Interviewer: The target is the sulfur carrier subunit of molybdopterin synthase from Chloroflexota: MKVLLFATLKERAGAPRIDVRLDGATTVAAFRALVAAQHPTLGPLLPQALVAVNQEFAFEEDAISPTDEVAIFPPVSGG

The starting design is an antibody Fv, numbered sequentially along each chain: VH: EVKLVESGPELKKPGETVKISCKASGFTDTLYLMNWVKQAPGKGLKWMGWILSGSGITTYADDFKGRFAFSLETSASTAYLQINNLKNEDTATYFCARSGIHRGAMEYWGQGTTLTVSS VL: DIVMTQAPATLSVTPGDRVSLSCRASQSVSKMLYWYQQKSHESPRLLLKYISTLVSGIPSRFSGSGSGSDFTLTINSVEPEDVGMYYCQNKMLFSSTFGGGTKLEIK

Co-folded model of the target and the binder:
């Protein structure tokens, strides 16, 4: 699935979108770990990042499915 | 008590720039969206986009890409709407409207800033 | 973008009437559907969020219903102070559209 990145996340990835392999439904919390494993350069920012699922900011226990639209926002501008 | 207070009325000429402010007070949440909404005289409401607190990430509706810029001054609890190269069709009341991050409605509105652009 | 169509454009009523305002989306939307009231020379006021959730401080005569692409704001017994414009809104993270509004006025 493709994941949209903003600000410092986009800069670290070197692209506005990344590919994340997801085989089935998961939680937002588990998804952070999956992204960190597949894209290690993003790892330091992911624990505090905001995750949007299907055009809504999501809670940690909310579901993500392989067909969902996901965007990730850095927690705070470093300035 | 929470409130949003916008800057006063503006009278401008085409080609000029305006910067409208929206000062927040009484809010405890540091993570929010500040939305901007345009209402031309006698017309309905038109969503312009938002700015995300903290990161300063912006989203603009298609009709407001280009001449419009949102910004935040966190130390002053103030959001700004800047409109460059003003046109007559920019004549409107501009509202700031604050929403929370999770399932947030636009619950809190400023009083509106009336902008008149005429030659 | 989603188009939000409101009907009727103007509704003239007598105090005490039960009235219904229609909001129709150009495609099916989720529960991100909101209703606002705007009195003359005032800012909009949120009445209902998530189709049917009444905002604190809003009179219980206001209610919302609907699903998919068809939504209704109902005022059970109109009061004179209810005069004004009523807007529906679909709000997604990267896109939002207001309806054109319904003007409620007293005969």

How does it sit?

Designer: It covers a largely hydrophobic face. Heavy Leu31 and Leu52 meet target Leu50, heavy Ile57 lies against Phe6, Ala7, Phe73 and Pro74, and heavy Ile101 and His102 rest on Phe57. Light Leu93 and Phe94 pack against target aromatics and hydrogen-bond to Gln55. All structures and effects here come from comparing computed predictions, not from measurement.

Interviewer: What about heavy histidine 102 to threonine, with heavy methionine 106 to serine?

Designer: The modelled interface improves. His102 packs against target Phe57 and Phe59, whereas threonine only grazes Phe59, and position 106 makes no lasting contact either way. However, heavy Arg103 now lies on Phe59 and forms salt bridges with Glu61 and Asp62, which may explain the gain. Both mutations enter the parent sequence.

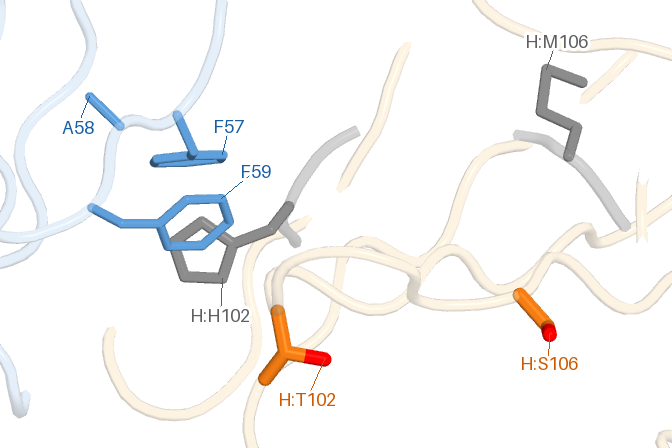
Heavy histidine 102 to threonine and methionine 106 to serine near target Phe57 and Phe59, with old side chains gray, new ones orange and target residues blue. Dashes in these pictures mark polar contacts in a single prediction; a bond that most other predictions lack is treated as absent in the text.

Interviewer: Light phenylalanine 94 to leucine?

Designer: That is expected to hurt. The ring touches target Phe6, Gln55, Ala71 and Phe73, and the backbone hydrogen-bonds to Gln55. Leucine retains only Phe6, so being hydrophobic seems insufficient without the ring's breadth.

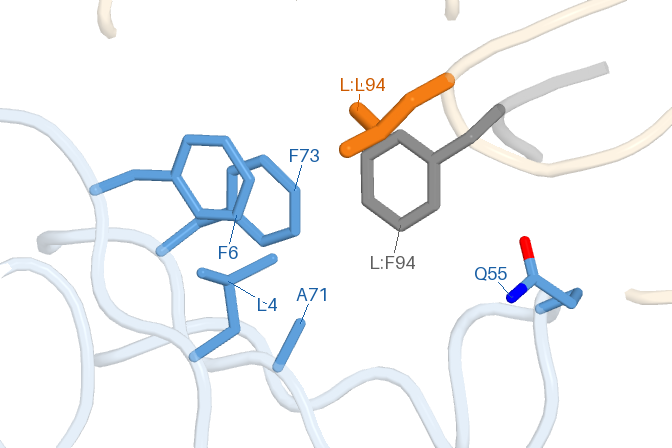
Light phenylalanine 94 to leucine beside target Phe6, Gln55, Ala71 and Phe73.

Interviewer: Heavy glutamate 107 to aspartate, plus light lysine 91 to tyrosine?

Designer: The pair is predicted to be deleterious. Neither position holds the target, before or after. Heavy Thr102 gains packing on target Ala58 and Phe59, while heavy Arg103 loses its bridge to Glu61, so any effect is probably indirect.

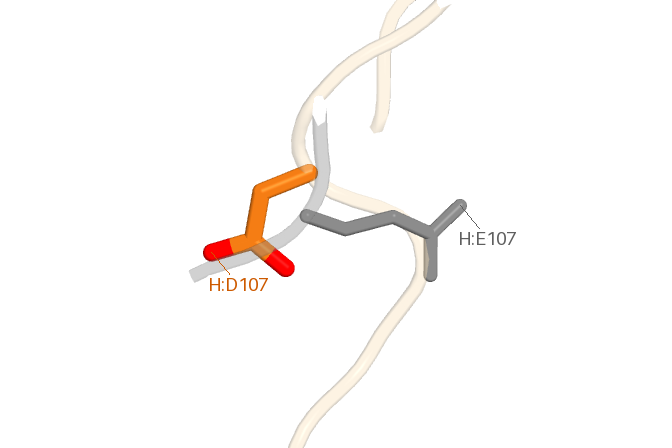
Heavy glutamate 107 to aspartate, with no target residue close enough to draw.

Interviewer: Heavy serine 55 to alanine and isoleucine 57 to threonine?

Designer: The modelled interface deteriorates. Serine merely brushes the target's tail, while alanine packs on Pro74 and its backbone bonds to Ser77. Thr57 keeps target Phe6 and Phe73 but lets go of Ala7. A hydroxyl may be unwelcome between those rings, though the two effects cannot be separated.

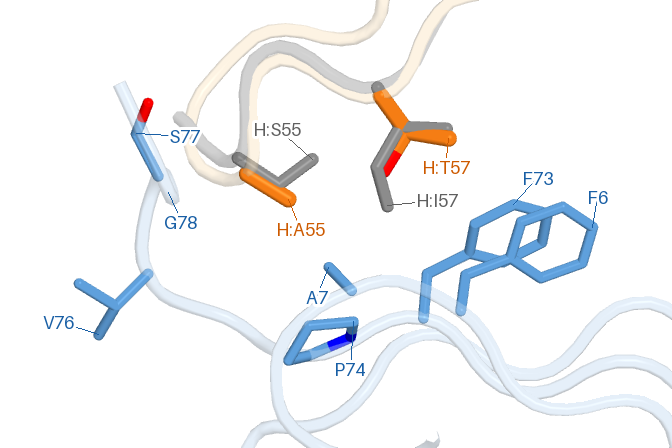
Heavy serine 55 to alanine and isoleucine 57 to threonine near target Phe6, Phe73, Pro74 and Ser77.

Interviewer: Heavy isoleucine 57 to glutamate, light methionine 32 to histidine and light phenylalanine 94 to leucine?

Designer: Together they are expected to reduce affinity. His32 adds hydrogen bonds to target Glu56 and the Asn54 backbone. But Glu57 puts a charge against Phe6 and Phe73 and loses Ala7, while Leu94 again holds only Phe6. That leucine is unfavorable alone, so the histidine cannot be judged here.

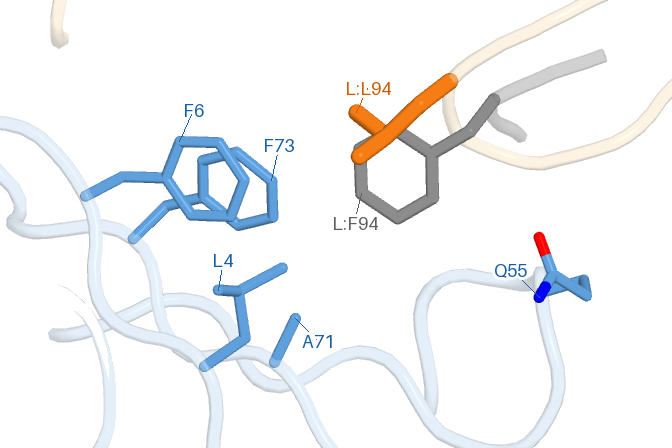
Light phenylalanine 94 to leucine near target Phe6, Gln55 and Phe73.

Interviewer: On the heavy chain, leucine 31 to arginine, leucine 33 to isoleucine and arginine 103 to aspartate?

Designer: This mutant is predicted to destabilize the complex greatly. Positions 31 and 33 keep their packing on target Leu50 and Phe57, and Arg31 even bonds to the Gln48 backbone. Asp103, though, gives up Phe59 and both salt bridges, plausibly repelled by Glu61 and Asp62. Light Phe94 also loses Gln55.

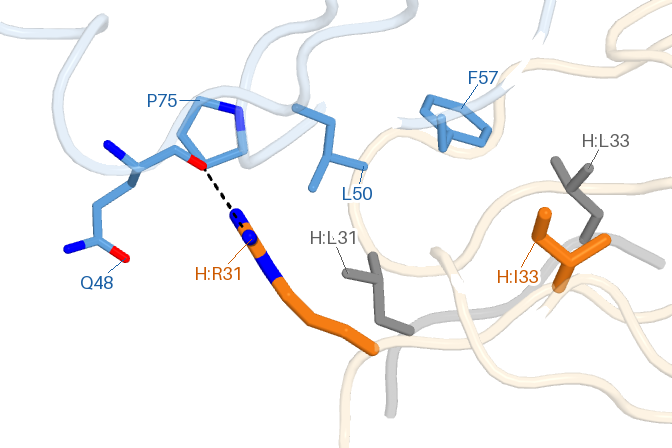
Heavy leucine 31 to arginine and leucine 33 to isoleucine beside target Gln48, Leu50 and Phe57.

Interviewer: Heavy isoleucine 101 to aspartate, with arginine 103 to isoleucine?

Designer: They are expected to hurt badly. No reliable pose emerges, so the new contacts are unknown. In the parent sequence, Ile101 covers target Phe57 and Arg103 pairs with the acidic patch. Adding a negative charge while removing a positive one probably suits neither site.

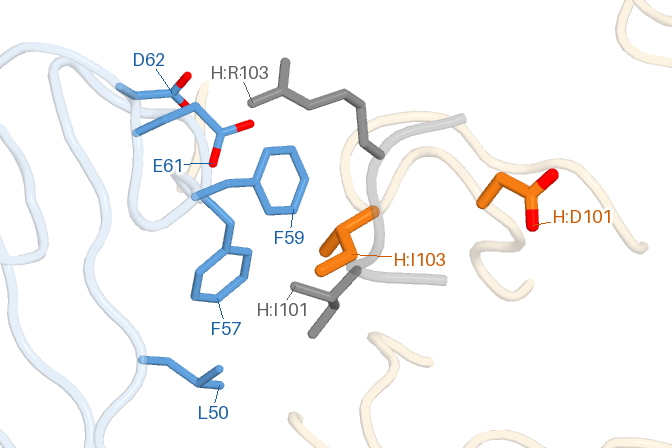
Heavy isoleucine 101 to aspartate and arginine 103 to isoleucine, overlaid on the parent pose near target Phe57, Phe59, Glu61 and Asp62.

Interviewer: Light lysine 91 to tyrosine by itself?

Designer: It is predicted to be deleterious. Neither side chain has a lasting target contact, yet heavy Arg103 again loses target Glu61, and light Phe94 loses Ala71. This mutation could account for the earlier pair's result, although the contacts don't reveal how it acts.

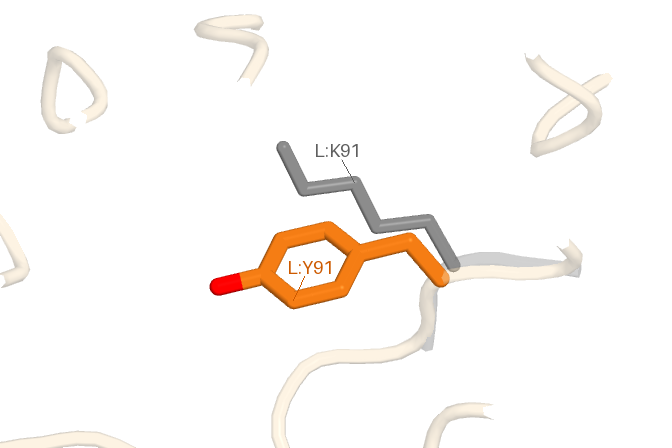
Light lysine 91 to tyrosine, with no target residue near enough to show.

Interviewer: Light phenylalanine 94 to arginine?

Designer: The modelled interface deteriorates. Like leucine, arginine keeps target Phe6 but loses Gln55, Ala71 and Phe73. Heavy Ile57 also slips off Phe6. Two very different replacements shedding the same contacts suggests that the ring's shape matters.

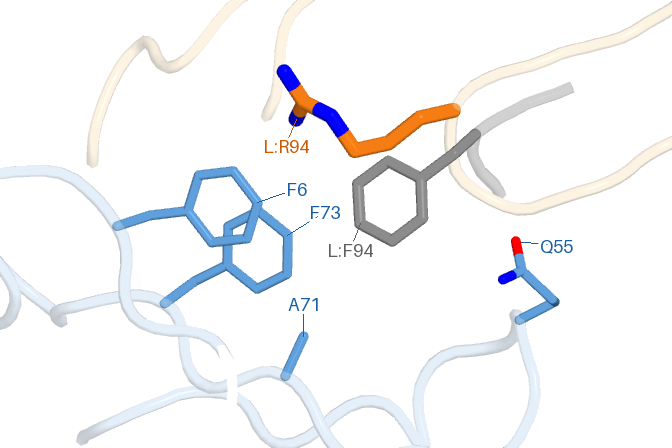
Light phenylalanine 94 to arginine beside target Phe6, Gln55, Ala71 and Phe73.

Interviewer: Heavy leucine 52 to arginine?

Designer: Expect it to reduce affinity sharply. Leucine sits against target Leu50 and Phe73, and with arginine the complex cannot be placed with confidence. A long, charged side chain presumably fits poorly on this oily patch.

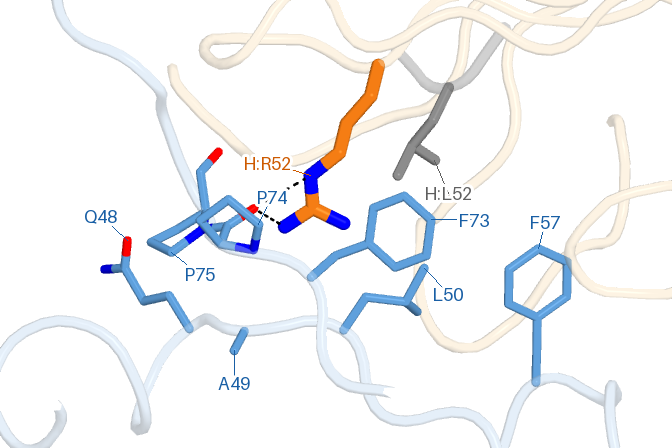
Heavy leucine 52 to arginine near target Leu50 and Phe73.

Interviewer: Light leucine 93 to valine?

Designer: It is predicted to be strongly deleterious. Valine keeps the backbone pairing with target Gln55 and the packing on Phe57, and picks up Glu56. It loses Phe73 and a second hydrogen bond to Gln55, while light Phe94 stops packing on Gln55. Leucine's extra reach appears important.

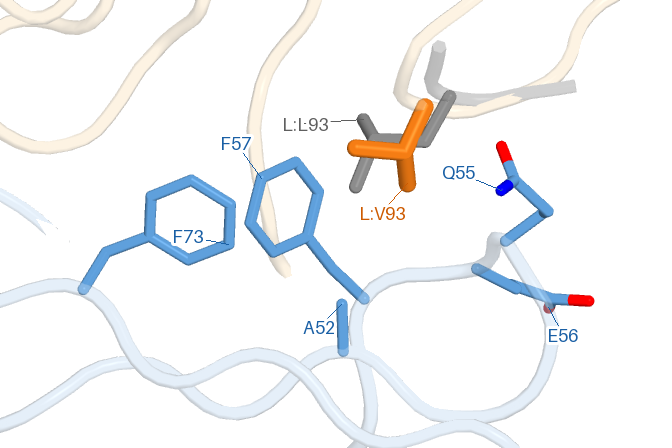
Light leucine 93 to valine among target Gln55, Glu56, Phe57 and Phe73.

Interviewer: Heavy arginine 103 to serine, with light leucine 93 to phenylalanine and phenylalanine 94 to leucine?

Designer: The modelled interface deteriorates severely, leaving no trustworthy pose. Serine cannot replace the salt bridges, and both light residues that grip target Gln55 and Phe73 change at once. The blame cannot be divided.

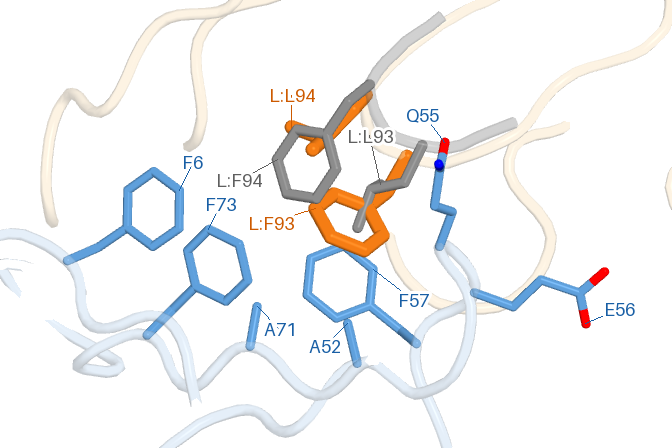
Light leucine 93 to phenylalanine and phenylalanine 94 to leucine near target Phe6, Gln55, Phe57 and Phe73.

Interviewer: Light lysine 31 to histidine?

Designer: This is expected to enhance affinity. Lysine has no stable partner, whereas histidine hydrogen-bonds to target Glu56, perhaps because its shorter, stiffer side chain holds a donor in place. Heavy Ser55 also gains packing on Val76. His31 joins the parent sequence.

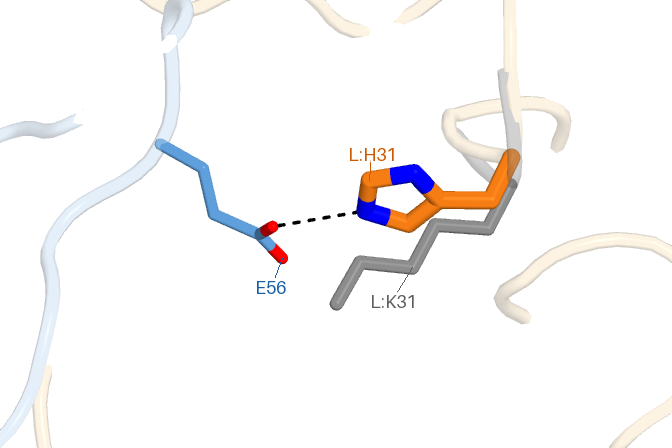
Light lysine 31 to histidine beside target Glu56.

Interviewer: Heavy isoleucine 57 to valine, heavy serine 99 to threonine and light methionine 32 to leucine?

Designer: The trio is predicted to stabilize the complex. Val57 keeps target Phe6 and Phe73 without Ala7, so that contact looks dispensable. Leu32 extends its position's packing from Gln55 to Glu56, and position 99 stays out of contact. Heavy Trp50 now reaches Phe73, and heavy Ser55 trades Val76 for Pro74. No single mutation can take the credit, and all three are kept.

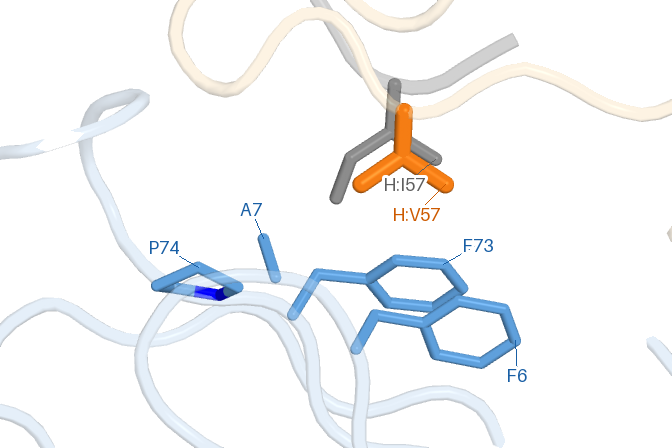
Heavy isoleucine 57 to valine near target Phe6, Ala7, Phe73 and Pro74.

Interviewer: Heavy arginine 103 to tyrosine, with light leucine 93 to histidine?

Designer: That is expected to hurt greatly, and the pose becomes uncertain. Tyrosine cannot form arginine's salt bridge with target Asp62, and histidine brings a polar ring to where leucine meets Phe57 and Phe73. Either could be responsible.

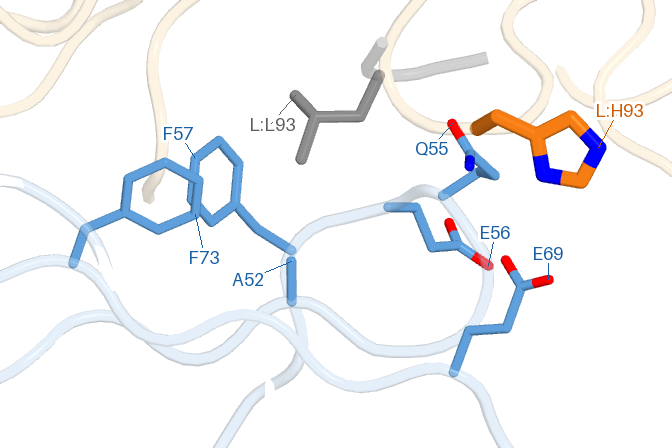
Heavy arginine 103 to tyrosine's companion mutation, light leucine 93 to histidine, overlaid on the parent pose near target Gln55, Phe57 and Phe73.

Interviewer: Which design comes out best?

Designer: The one with heavy Val57, Thr99, Thr102 and Ser106, and light His31 and Leu32. Its modelled interface is confident and far better than the starting one: VH: EVKLVESGPELKKPGETVKISCKASGFTDTLYLMNWVKQAPGKGLKWMGWILSGSGVTTYADDFKGRFAFSLETSASTAYLQINNLKNEDTATYFCARTGITRGASEYWGQGTTLTVSS VL: DIVMTQAPATLSVTPGDRVSLSCRASQSVSHLLYWYQQKSHESPRLLLKYISTLVSGIPSRFSGSGSGSDFTLTINSVEPEDVGMYYCQNKMLFSSTFGGGTKLEIK

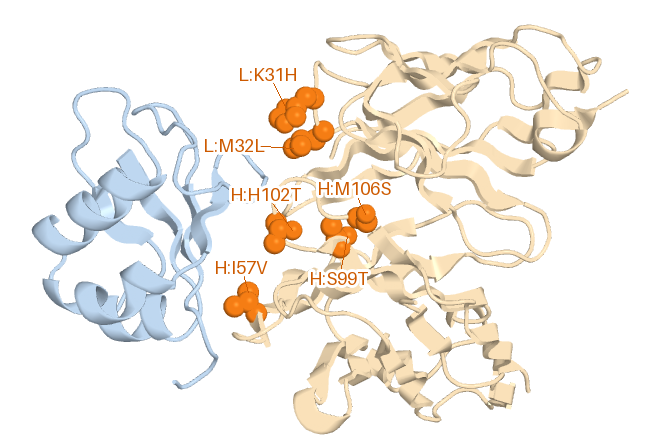
The final complex, with the target pale blue, the binder pale orange and the changed side chains as orange spheres.

Interviewer: What does this target want from a binder?

Designer: The predictions favor hydrophobic cover for its Phe6, Leu50, Phe57 and Phe73. The clearest preferences are leucine at heavy 52 and light 93, and phenylalanine at light 94, with the two light residues bonding to target Gln55 through their backbones. Heavy 57 and 101 appear to suit branched, nonpolar side chains.

At the acidic edges, the predictions favor light His31 bonding to target Glu56, and heavy Arg103 lying on Phe59 and pairing with Asp62, although that arginine is only ever replaced alongside other mutations. They argue against charges on the hydrophobic face, shortening light 93, removing the ring at light 94, and tyrosine at light 91, even though that position makes no steady contact with the target.